# Side-chain chemistry at a strand-rich site on a Pseudomonas zinc-binding protein

The site on this Pseudomonas zinc-binding protein posed a problem of mixed chemistry. Its strands presented acidic side chains alongside an arginine, glutamines and small hydrophobic residues, and a binder had to accommodate them all without burying unpaired polar groups.

Target sequence: MITAMNTAVWEATEHGVGRLDVVLEGKTLEFEFDSPAMNIVGFEHVATSDEDKAKVAKARELLLKPNALFSIADAANCSATSVKLESPLFGDKDDDHDEHAKGGDADHHEHSEIHGHYKFVCDAPAVLKRLDLSQIFKTFPDTKKLQVQLISPGGQSGAEVIAANPTLKF

Starting 71-residue minibinder: PTINVAEFKGNFAAIYEWLVENAGTEGEFERLYEAAAAQLSPHDQKRFRRLMILMRRNDPDFLERLRARRQ

Modelled complex:
Amino acid sequence: MITAMNTAVWEATEHGVGRLDVVLEGKTLEFEFDSPAMNIVGFEHVATSDEDKAKVAKARELLLKPNALFSIADAANCSATSVKLESPLFGDKDDDHDEHAKGGDADHHEHSEIHGHYKFVCDAPAVLKRLDLSQIFKTFPDTKKLQVQLISPGGQSGAEVIAANPTLKF
Amino acid sequence: PTINVAEFKGNFAAIYEWLVENAGTEGEFERLYEAAAAQLSPHDQKRFRRLMILMRRNDPDFLERLRARRQ
């Protein structure tokens, strides 16, 4: 077997690739989302124009609706207990709050990343057999692939999810 | 044993399985875990540590699997 099988042969397209950690533990369903800003808002620069600010505001609005974004089955009766978005682009919590970040060589990665943390408590978690991630690809068309780490009662696994095959099985 | 995390291409579940299968004790698991973490970018280290804690917590056979390796 070739040692480079299933390697990141897509490294030249790190644009379009997001990361999603899914943890189902007892009644708690947790998502940790990490994505380049390009995949979400369509650019990597700081949003200074009114047009770019509107794109950021719309993206934030959509990311604050996790039930739609992750298509969590109604039958599981999951209620969000925490929704936290972190990005320099959102401005509501400034990760470069340190007033002395004047080095100029600061890693711009923080300005080009969006992090989402979502926690749910579900009354009937056993009905969660799959997760349909197609809405992420429809909502953010510059997102082409999600690298998923899944932890659930069924075990731990890694999976790559794309629009053509958007289902994650628990 | 030594680990090269690049060969796993970001599949942290596969790294976890390798660690359990190649450690013989909890102490050796911790040593290999720290060696794996040290090979990751600062950005990925936080995610890795969180996932490894969660994977171990959700592995009811963890200690038994380590003991089987020692025999």
């Amino acid at each position: 077997m070739i040692t480079a099988m299933n390697t990141a042969v897509w490294e030249a397209t790190e644009h379009g690739v997001g990361r999603l950690d899914v943890v189902l533990e007892g009644k708690t369903l947790e998502f940790e989302f990490d994505s380049p800003a390009m995949n979400i808002v369509g650019f990597e620069h700081v949003a200074t124009s009114d047009e770019d600010k509107a794109k950021v505001a719309k993206a934030r609005e959509l990311l604050l609706k996790p039930n739609a974004l992750f298509s969590i089955a109604d039958a599981a009766n999951c209620s969000a207990t925490s929704v936290k978005l972190e990005s320099p682009l959102f401005g509501d919590k400034d990760d470069d709050h340190d007033e002395h970040a004047k080095g100029g060589d600061a890693d711009h990665h923080e300005h080009s990343e969006i992090h989402g943390h979502y926690k749910f408590v579900c009354d009937a978690p056993a009905v969660l057999k799959r997760l349909d991630l197609s809405q992420i690809f429809k909502t953010f068309p510059d997102t082409k692939k999600l690298q998923v780490q899944l932890i659930s009662p069924g075990g731990q696994s890694g999976a790559e999810v794309i629009a053509a095959n958007p289902t994650l099985k628990f | 044993p030594t680990i090269n995390v690049a060969e796993f291409k970001g599949n942290f579940a596969a790294i976890y399985e390798w660690l359990v299968e190649n450690a013989g004790t909890e102490g050796e698991f911790e040593r290999l875990y720290e060696a794996a973490a040290a090979q990751l970018s600062p950005h990925d280290q936080k995610r890795f540590r969180r996932l490894m804690i969660l994977m171990r917590r959700n592995d009811p056979d963890f200690l038994e699997r380590l003991r089987a390796r020692r025999q």

All structures were computed, and every outcome rested on a predicted assessment of the interface, not a measured affinity. Each candidate carried one substitution in the template, the best binder so far, and was compared with it.

## The start of helix 1

The first candidate had proline in place of Ala13, which packed against target Gln156 and Ser157 and hydrogen-bonded through its backbone to target Gln149. The predicted call was that binding fell sharply. Proline touched target Gln149 and Ser157, but the hydrogen bond disappeared and the binder shifted. Proline has no backbone NH to donate, which probably mattered in this pose.

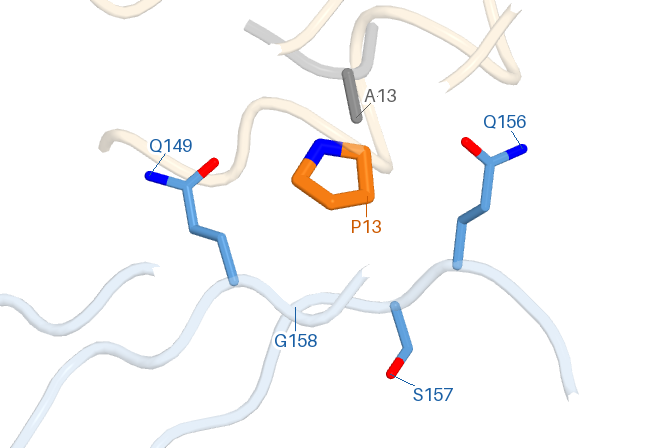
Proline in place of Ala13 near target Gln149, Gln156 and Ser157, with the old side chain gray, the new one orange and target residues blue. Throughout, dashed lines are the polar contacts of just the one model drawn; the text goes by what most predictions agree on, which may be fewer bonds.

## The middle of helix 3

Histidine was tried in place of Arg50, which formed salt bridges with target Asp21, Glu30 and Glu32. Computed against the template, the outcome was negative for binding. Histidine made no lasting contact, presumably being too short and too weakly charged to engage this acidic cluster.

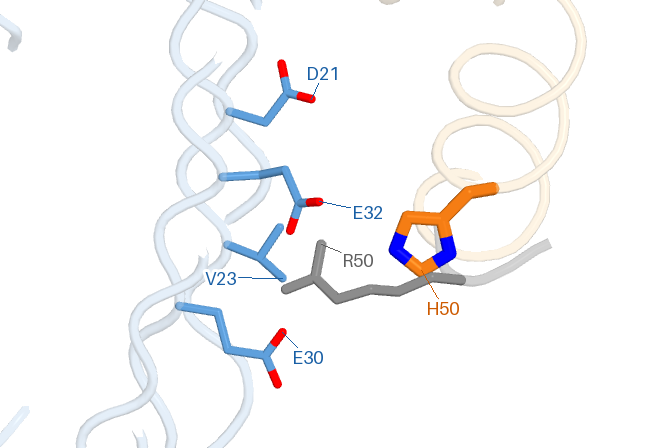
Histidine in place of Arg50, with target Asp21, Glu30 and Glu32.

Next came glutamate in place of Arg47, which lay against the like-charged target Arg19 and formed a salt bridge with target Asp21. This candidate underperformed the template in predicted binding. Glutamate sat close to target Asp21 and Glu32, so an attraction had apparently become a repulsion.

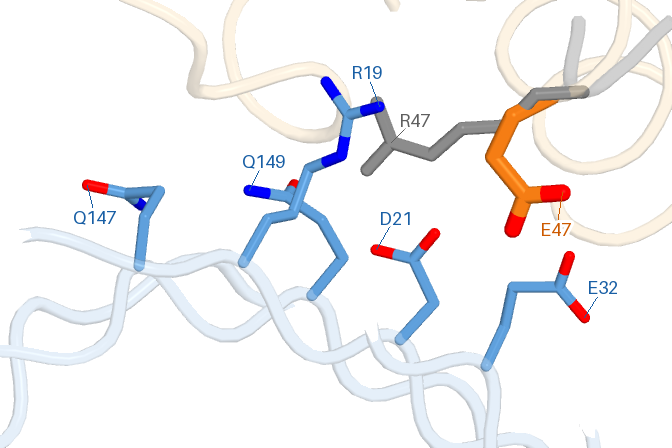
Glutamate in place of Arg47, with target Arg19, Asp21 and Glu32.

Phenylalanine was tested in place of Leu51, which rested on target Asp21 and Gln149. With this substitution, the binder was expected to grip far more loosely. The ring contacted target Gln149 and Ile151, and binder Asn11 gained a hydrogen bond, but binder Ala13 and Met55 lost their backbone hydrogen bonds to the target. The extra bulk may have disturbed the surrounding fit.

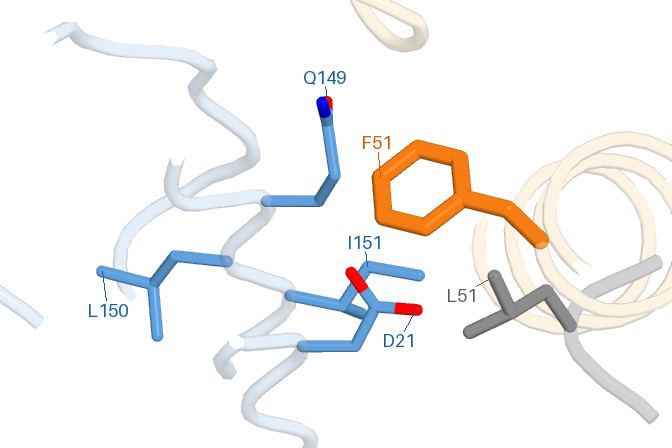
Phenylalanine in place of Leu51, with target Asp21, Gln149 and Ile151.

Another candidate had leucine in place of Met55, which packed on target Ile151 and Gln156 and made a backbone hydrogen bond to the latter. Modelled binding was weakened. Leucine kept the packing but not the hydrogen bond. Binder Glu17 gained a hydrogen bond to target Gln156, while binder Leu54 left target Ile151. A branched side chain perhaps fitted less well than flexible methionine.

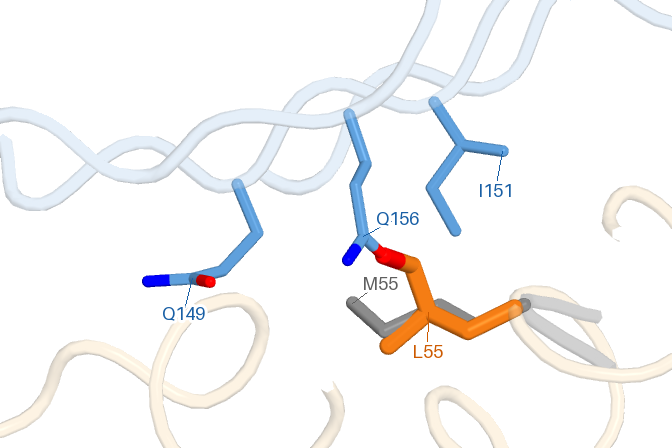
Leucine in place of Met55, with target Ile151 and Gln156.

## The edges of the interface

Serine was introduced in place of Asn11, a loop residue that only grazed target Gln149 and Gly158. The predicted effect was unfavorable. Serine brushed the same residues and target Trp10, and these faint contacts did not explain the decline.

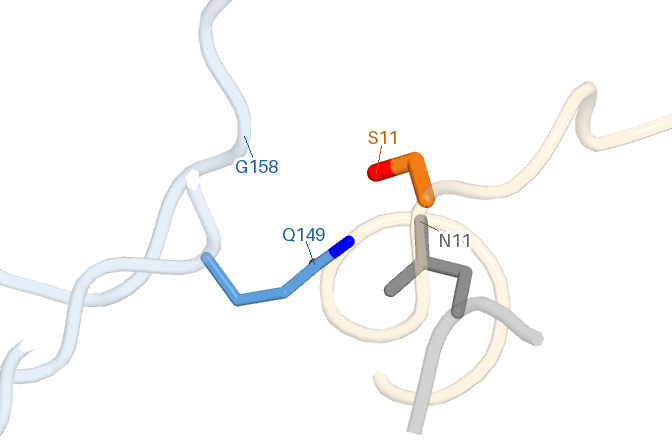
Serine in place of Asn11, with target Gln149 and Gly158.

Early in helix 3, glutamate was put in place of Asp44, which formed a salt bridge with target Arg19. The computed call for binding was flat, and the template was retained. Glutamate kept the bridge, suggesting that charge mattered more here than length.

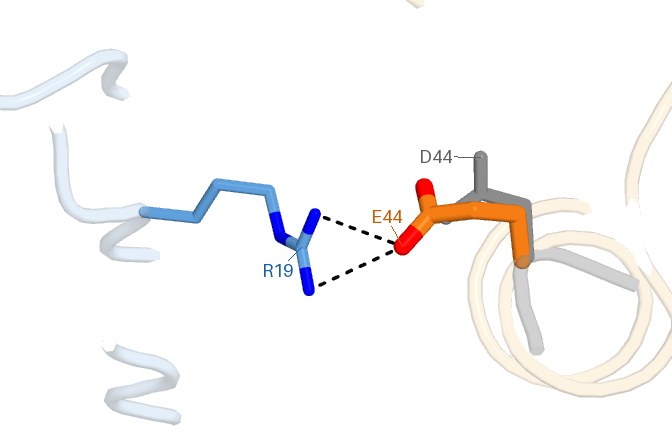
Glutamate in place of Asp44, with target Arg19.

## The far end of helix 3

Lysine was tried in place of Met55, the residue lying on target Ile151 and Gln156. Relative to the template, the computed outcome was strongly negative. Lysine preserved methionine's contacts, but the binder shifted, separating its Leu54 from target Ile151 and its Arg50 from target Asp21. A charge beside hydrophobic Ile151 was probably costly. Together with the leucine result, this suggested a need for a side chain both unbranched and nonpolar.

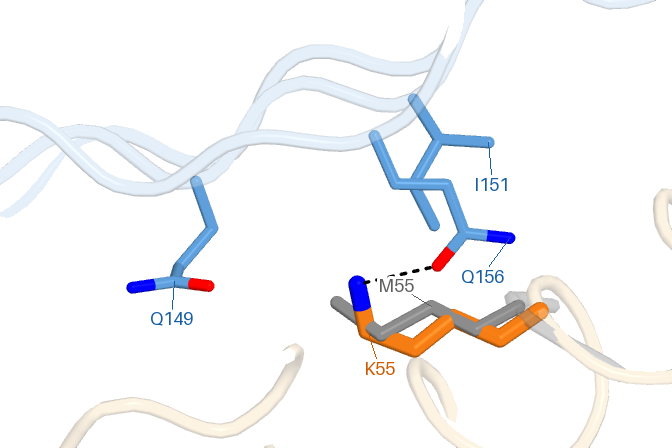
Lysine in place of Met55, with target Ile151 and Gln156.

The next candidate carried serine in place of Asn58, which hydrogen-bonded to target Glu25 and packed against it and target Ile151. It fell far short of the template in predicted binding. Serine scarcely reached those residues and the pose moved, suggesting that asparagine's longer amide had anchored this end of the helix.

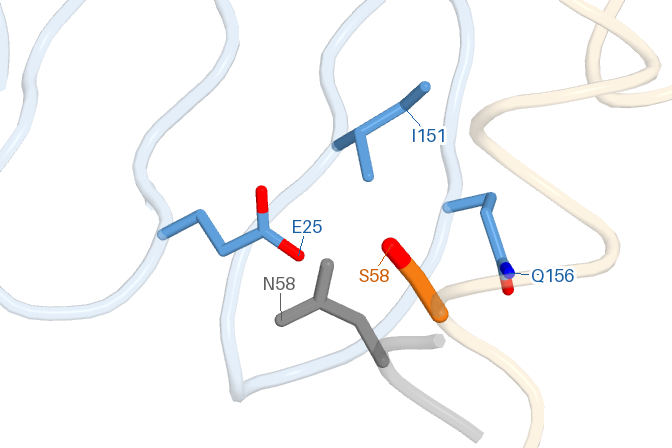
Serine in place of Asn58, with target Glu25, Ile151 and Gln156.

Phenylalanine was tested in place of Leu54, which covered target Val23 and Ile151. Once this substitution was made, the binder was predicted to grip more tightly, and it became the template. The ring kept those contacts and extended to target Glu25, while binder Leu51 reached target Ile151. Binder Asn58 exchanged its hydrogen bond to target Glu25 for bonds to target Gln156 and the Ser152 backbone. Fuller coverage of the hydrophobic patch seemed to outweigh losing the binder's Arg50 bridge to target Asp21 and its Met55 backbone hydrogen bond.

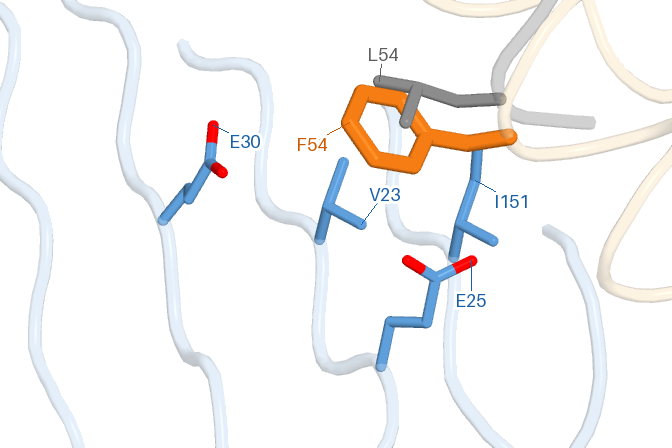
Phenylalanine in place of Leu54, with target Val23, Glu25 and Ile151.

## The charged and hydrophobic patches under helix 3

Asparagine was put in place of Arg47, which still bridged to target Asp21 near target Arg19. Predicted binding was greatly weakened. No reliable pose emerged, so new contacts could not be assigned. As with glutamate, removing the long positive side chain was the likely cause.

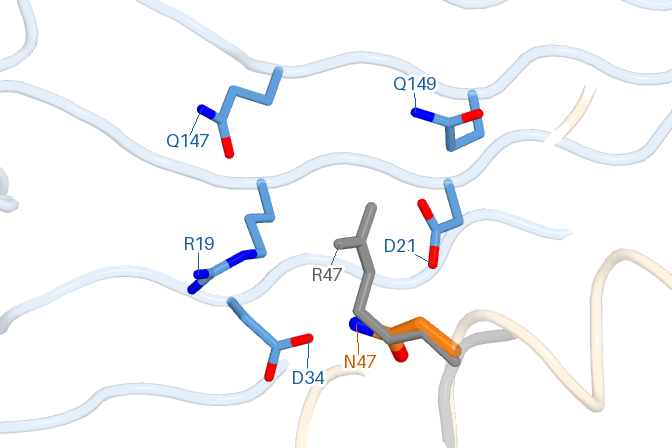
Asparagine in place of Arg47, overlaid on the template's pose, with target Arg19 and Asp21.

Tyrosine was then tried in place of Phe54, which packed on target Val23, Glu25 and Ile151. The modelled effect was unfavorable. Tyrosine kept that packing and added a hydrogen bond to target Glu30, so the contacts did not account for the result. The new bond may not have repaid the cost of stripping water from the hydroxyl and carboxylate.

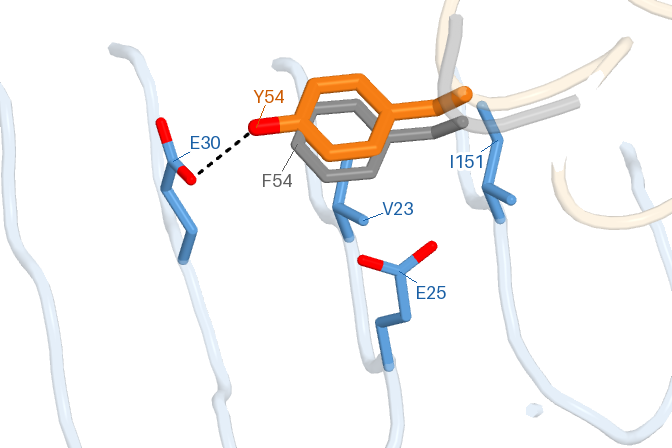
Tyrosine in place of Phe54, with target Val23, Glu25, Glu30 and Ile151.

Valine was also tested in place of Phe54, over the same patch. The predicted call was that binding went down. Valine touched target Val23 and Ile151 but not Glu25, and binder Asn58 returned to target Glu25, giving up its contacts with target Ile151, Ser152 and Gln156. A large, wholly nonpolar side chain appeared to suit position 54 best.

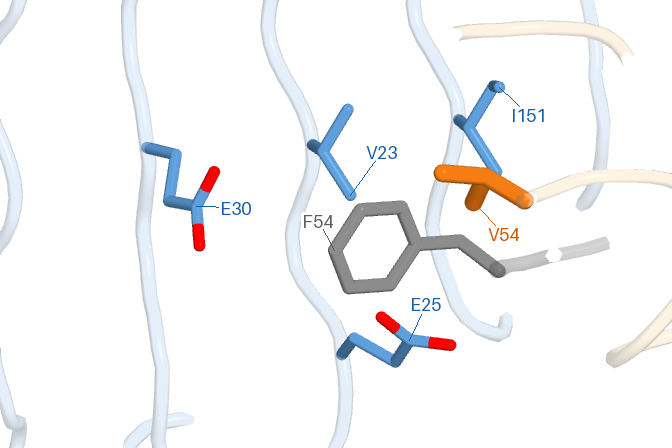
Valine in place of Phe54, with target Val23, Glu25 and Ile151.

## Helix 1 and the loop before helix 3

Proline in place of Ala13 was revisited in the Phe54 template, where alanine packed on target Gln156 and Ser157 but no longer hydrogen-bonded to target Gln149. The computed outcome was positive for binding, and this candidate became the template. Proline packed on all of these residues, and binder Asn11 gained a hydrogen bond to the target Gly158 backbone. The reversal probably arose because proline now had no hydrogen bond to break, and its ring could add packing and stiffen the start of the helix.

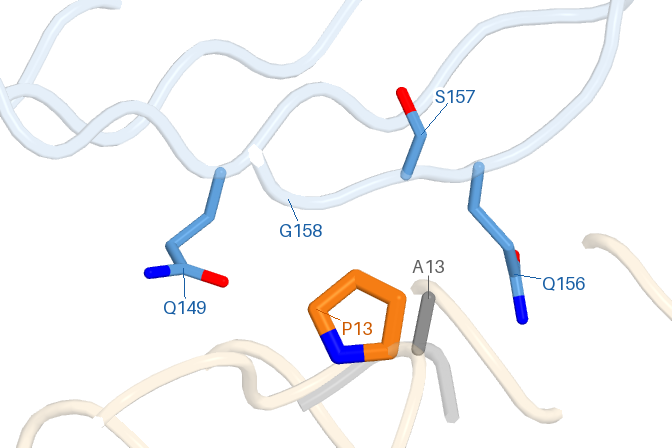
Proline in place of Ala13, with target Gln149, Gln156, Ser157 and Gly158.

Methionine was introduced in place of Leu40, a loop residue with no persistent target contact. This candidate roughly matched the template in predicted binding and was not carried forward. Methionine likewise stayed off the target, which probably explained the indifference.

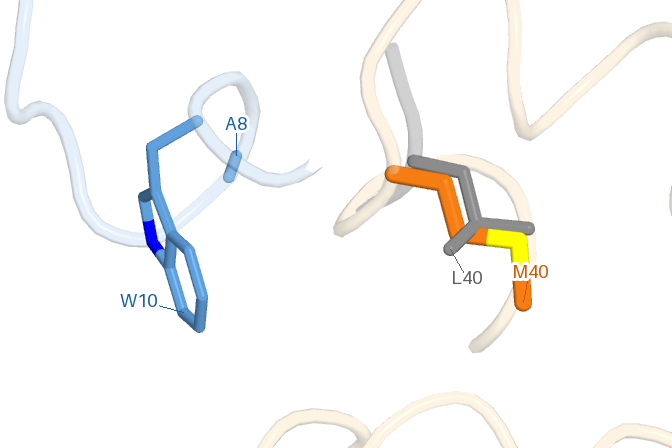
Methionine in place of Leu40, with target Ala8 and Trp10.

## The later turns of helix 3

Asparagine was tested in place of Arg57, which formed a salt bridge with target Glu25. The resulting binder was expected to hold the target much more loosely. Asparagine made no stable contact, and neighboring binder Asn58 lost its hold on target Ile151, Ser152 and Gln156. The bridge had apparently helped to seat the helix end.

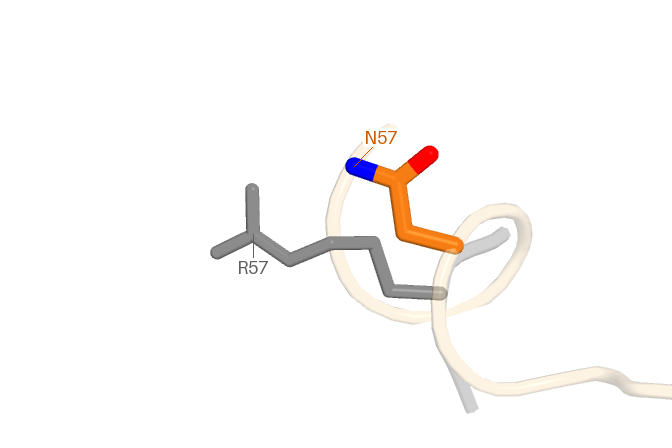
Asparagine in place of Arg57, with the template overlaid on the new pose and no target residue near enough to draw.

Proline was tried in place of Ile53, which had no sustained contact with the target. Predicted binding improved, and the substitution was kept. Proline also stayed clear of the target. Elsewhere, binder His43 gained packing on target Arg19, and binder Arg47 exchanged a salt bridge with target Asp34 for a hydrogen bond to the target Gln147 backbone. Binder Pro13 lost contact with target Gln149. Proline usually disrupts helices, and a bend might have reseated this one, but the contacts did not establish a cause.

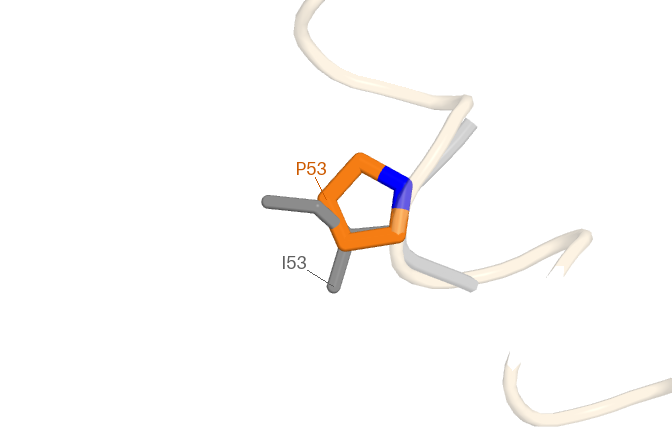
Proline in place of Ile53, with no target residue near enough to draw.

## The assembled interface

The best design combined Pro13, Pro53 and Phe54. It was predicted to bind far better than the starting design, and its interface was modelled with confidence.

Final sequence: PTINVAEFKGNFPAIYEWLVENAGTEGEFERLYEAAAAQLSPHDQKRFRRLMPFMRRNDPDFLERLRARRQ

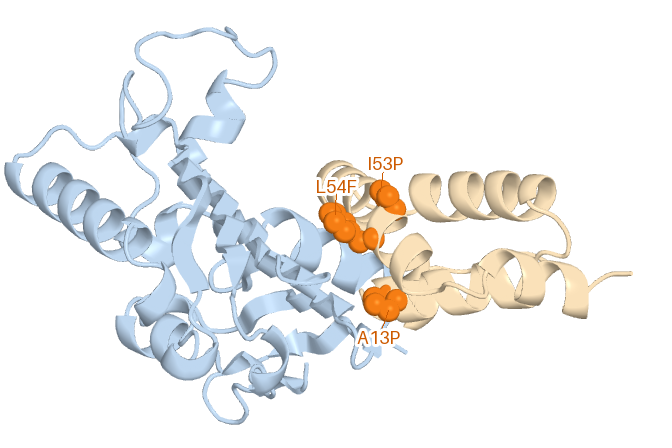
The final complex, with the target pale blue, the binder pale orange and the side chains changed from the start as orange spheres.

The predictions favored a helix with a nonpolar center and charged flanks. Phenylalanine at binder position 54 covered target Val23 and Glu25, while Leu51 and Met55 packed on target Ile151. Long positive side chains were preferred at positions 47, 50 and 57, facing target Asp21, Glu30 and Glu25 respectively, and either acid served at 44 opposite target Arg19. Asparagine was favored over serine at 11 and 58, and in the final model both asparagines bonded to the target backbone. Binder Gly10 and Phe12 supplied backbone hydrogen bonds to target Gln149.

The predictions argued against shortening the arginines or reversing the charge at 47, an aromatic ring at 51, a hydroxyl or small side chain at 54, and leucine or lysine at 55. Proline was favored at 13 only once that position's backbone hydrogen bond was gone, and its apparently indirect benefit at 53 offered no general rule for helices.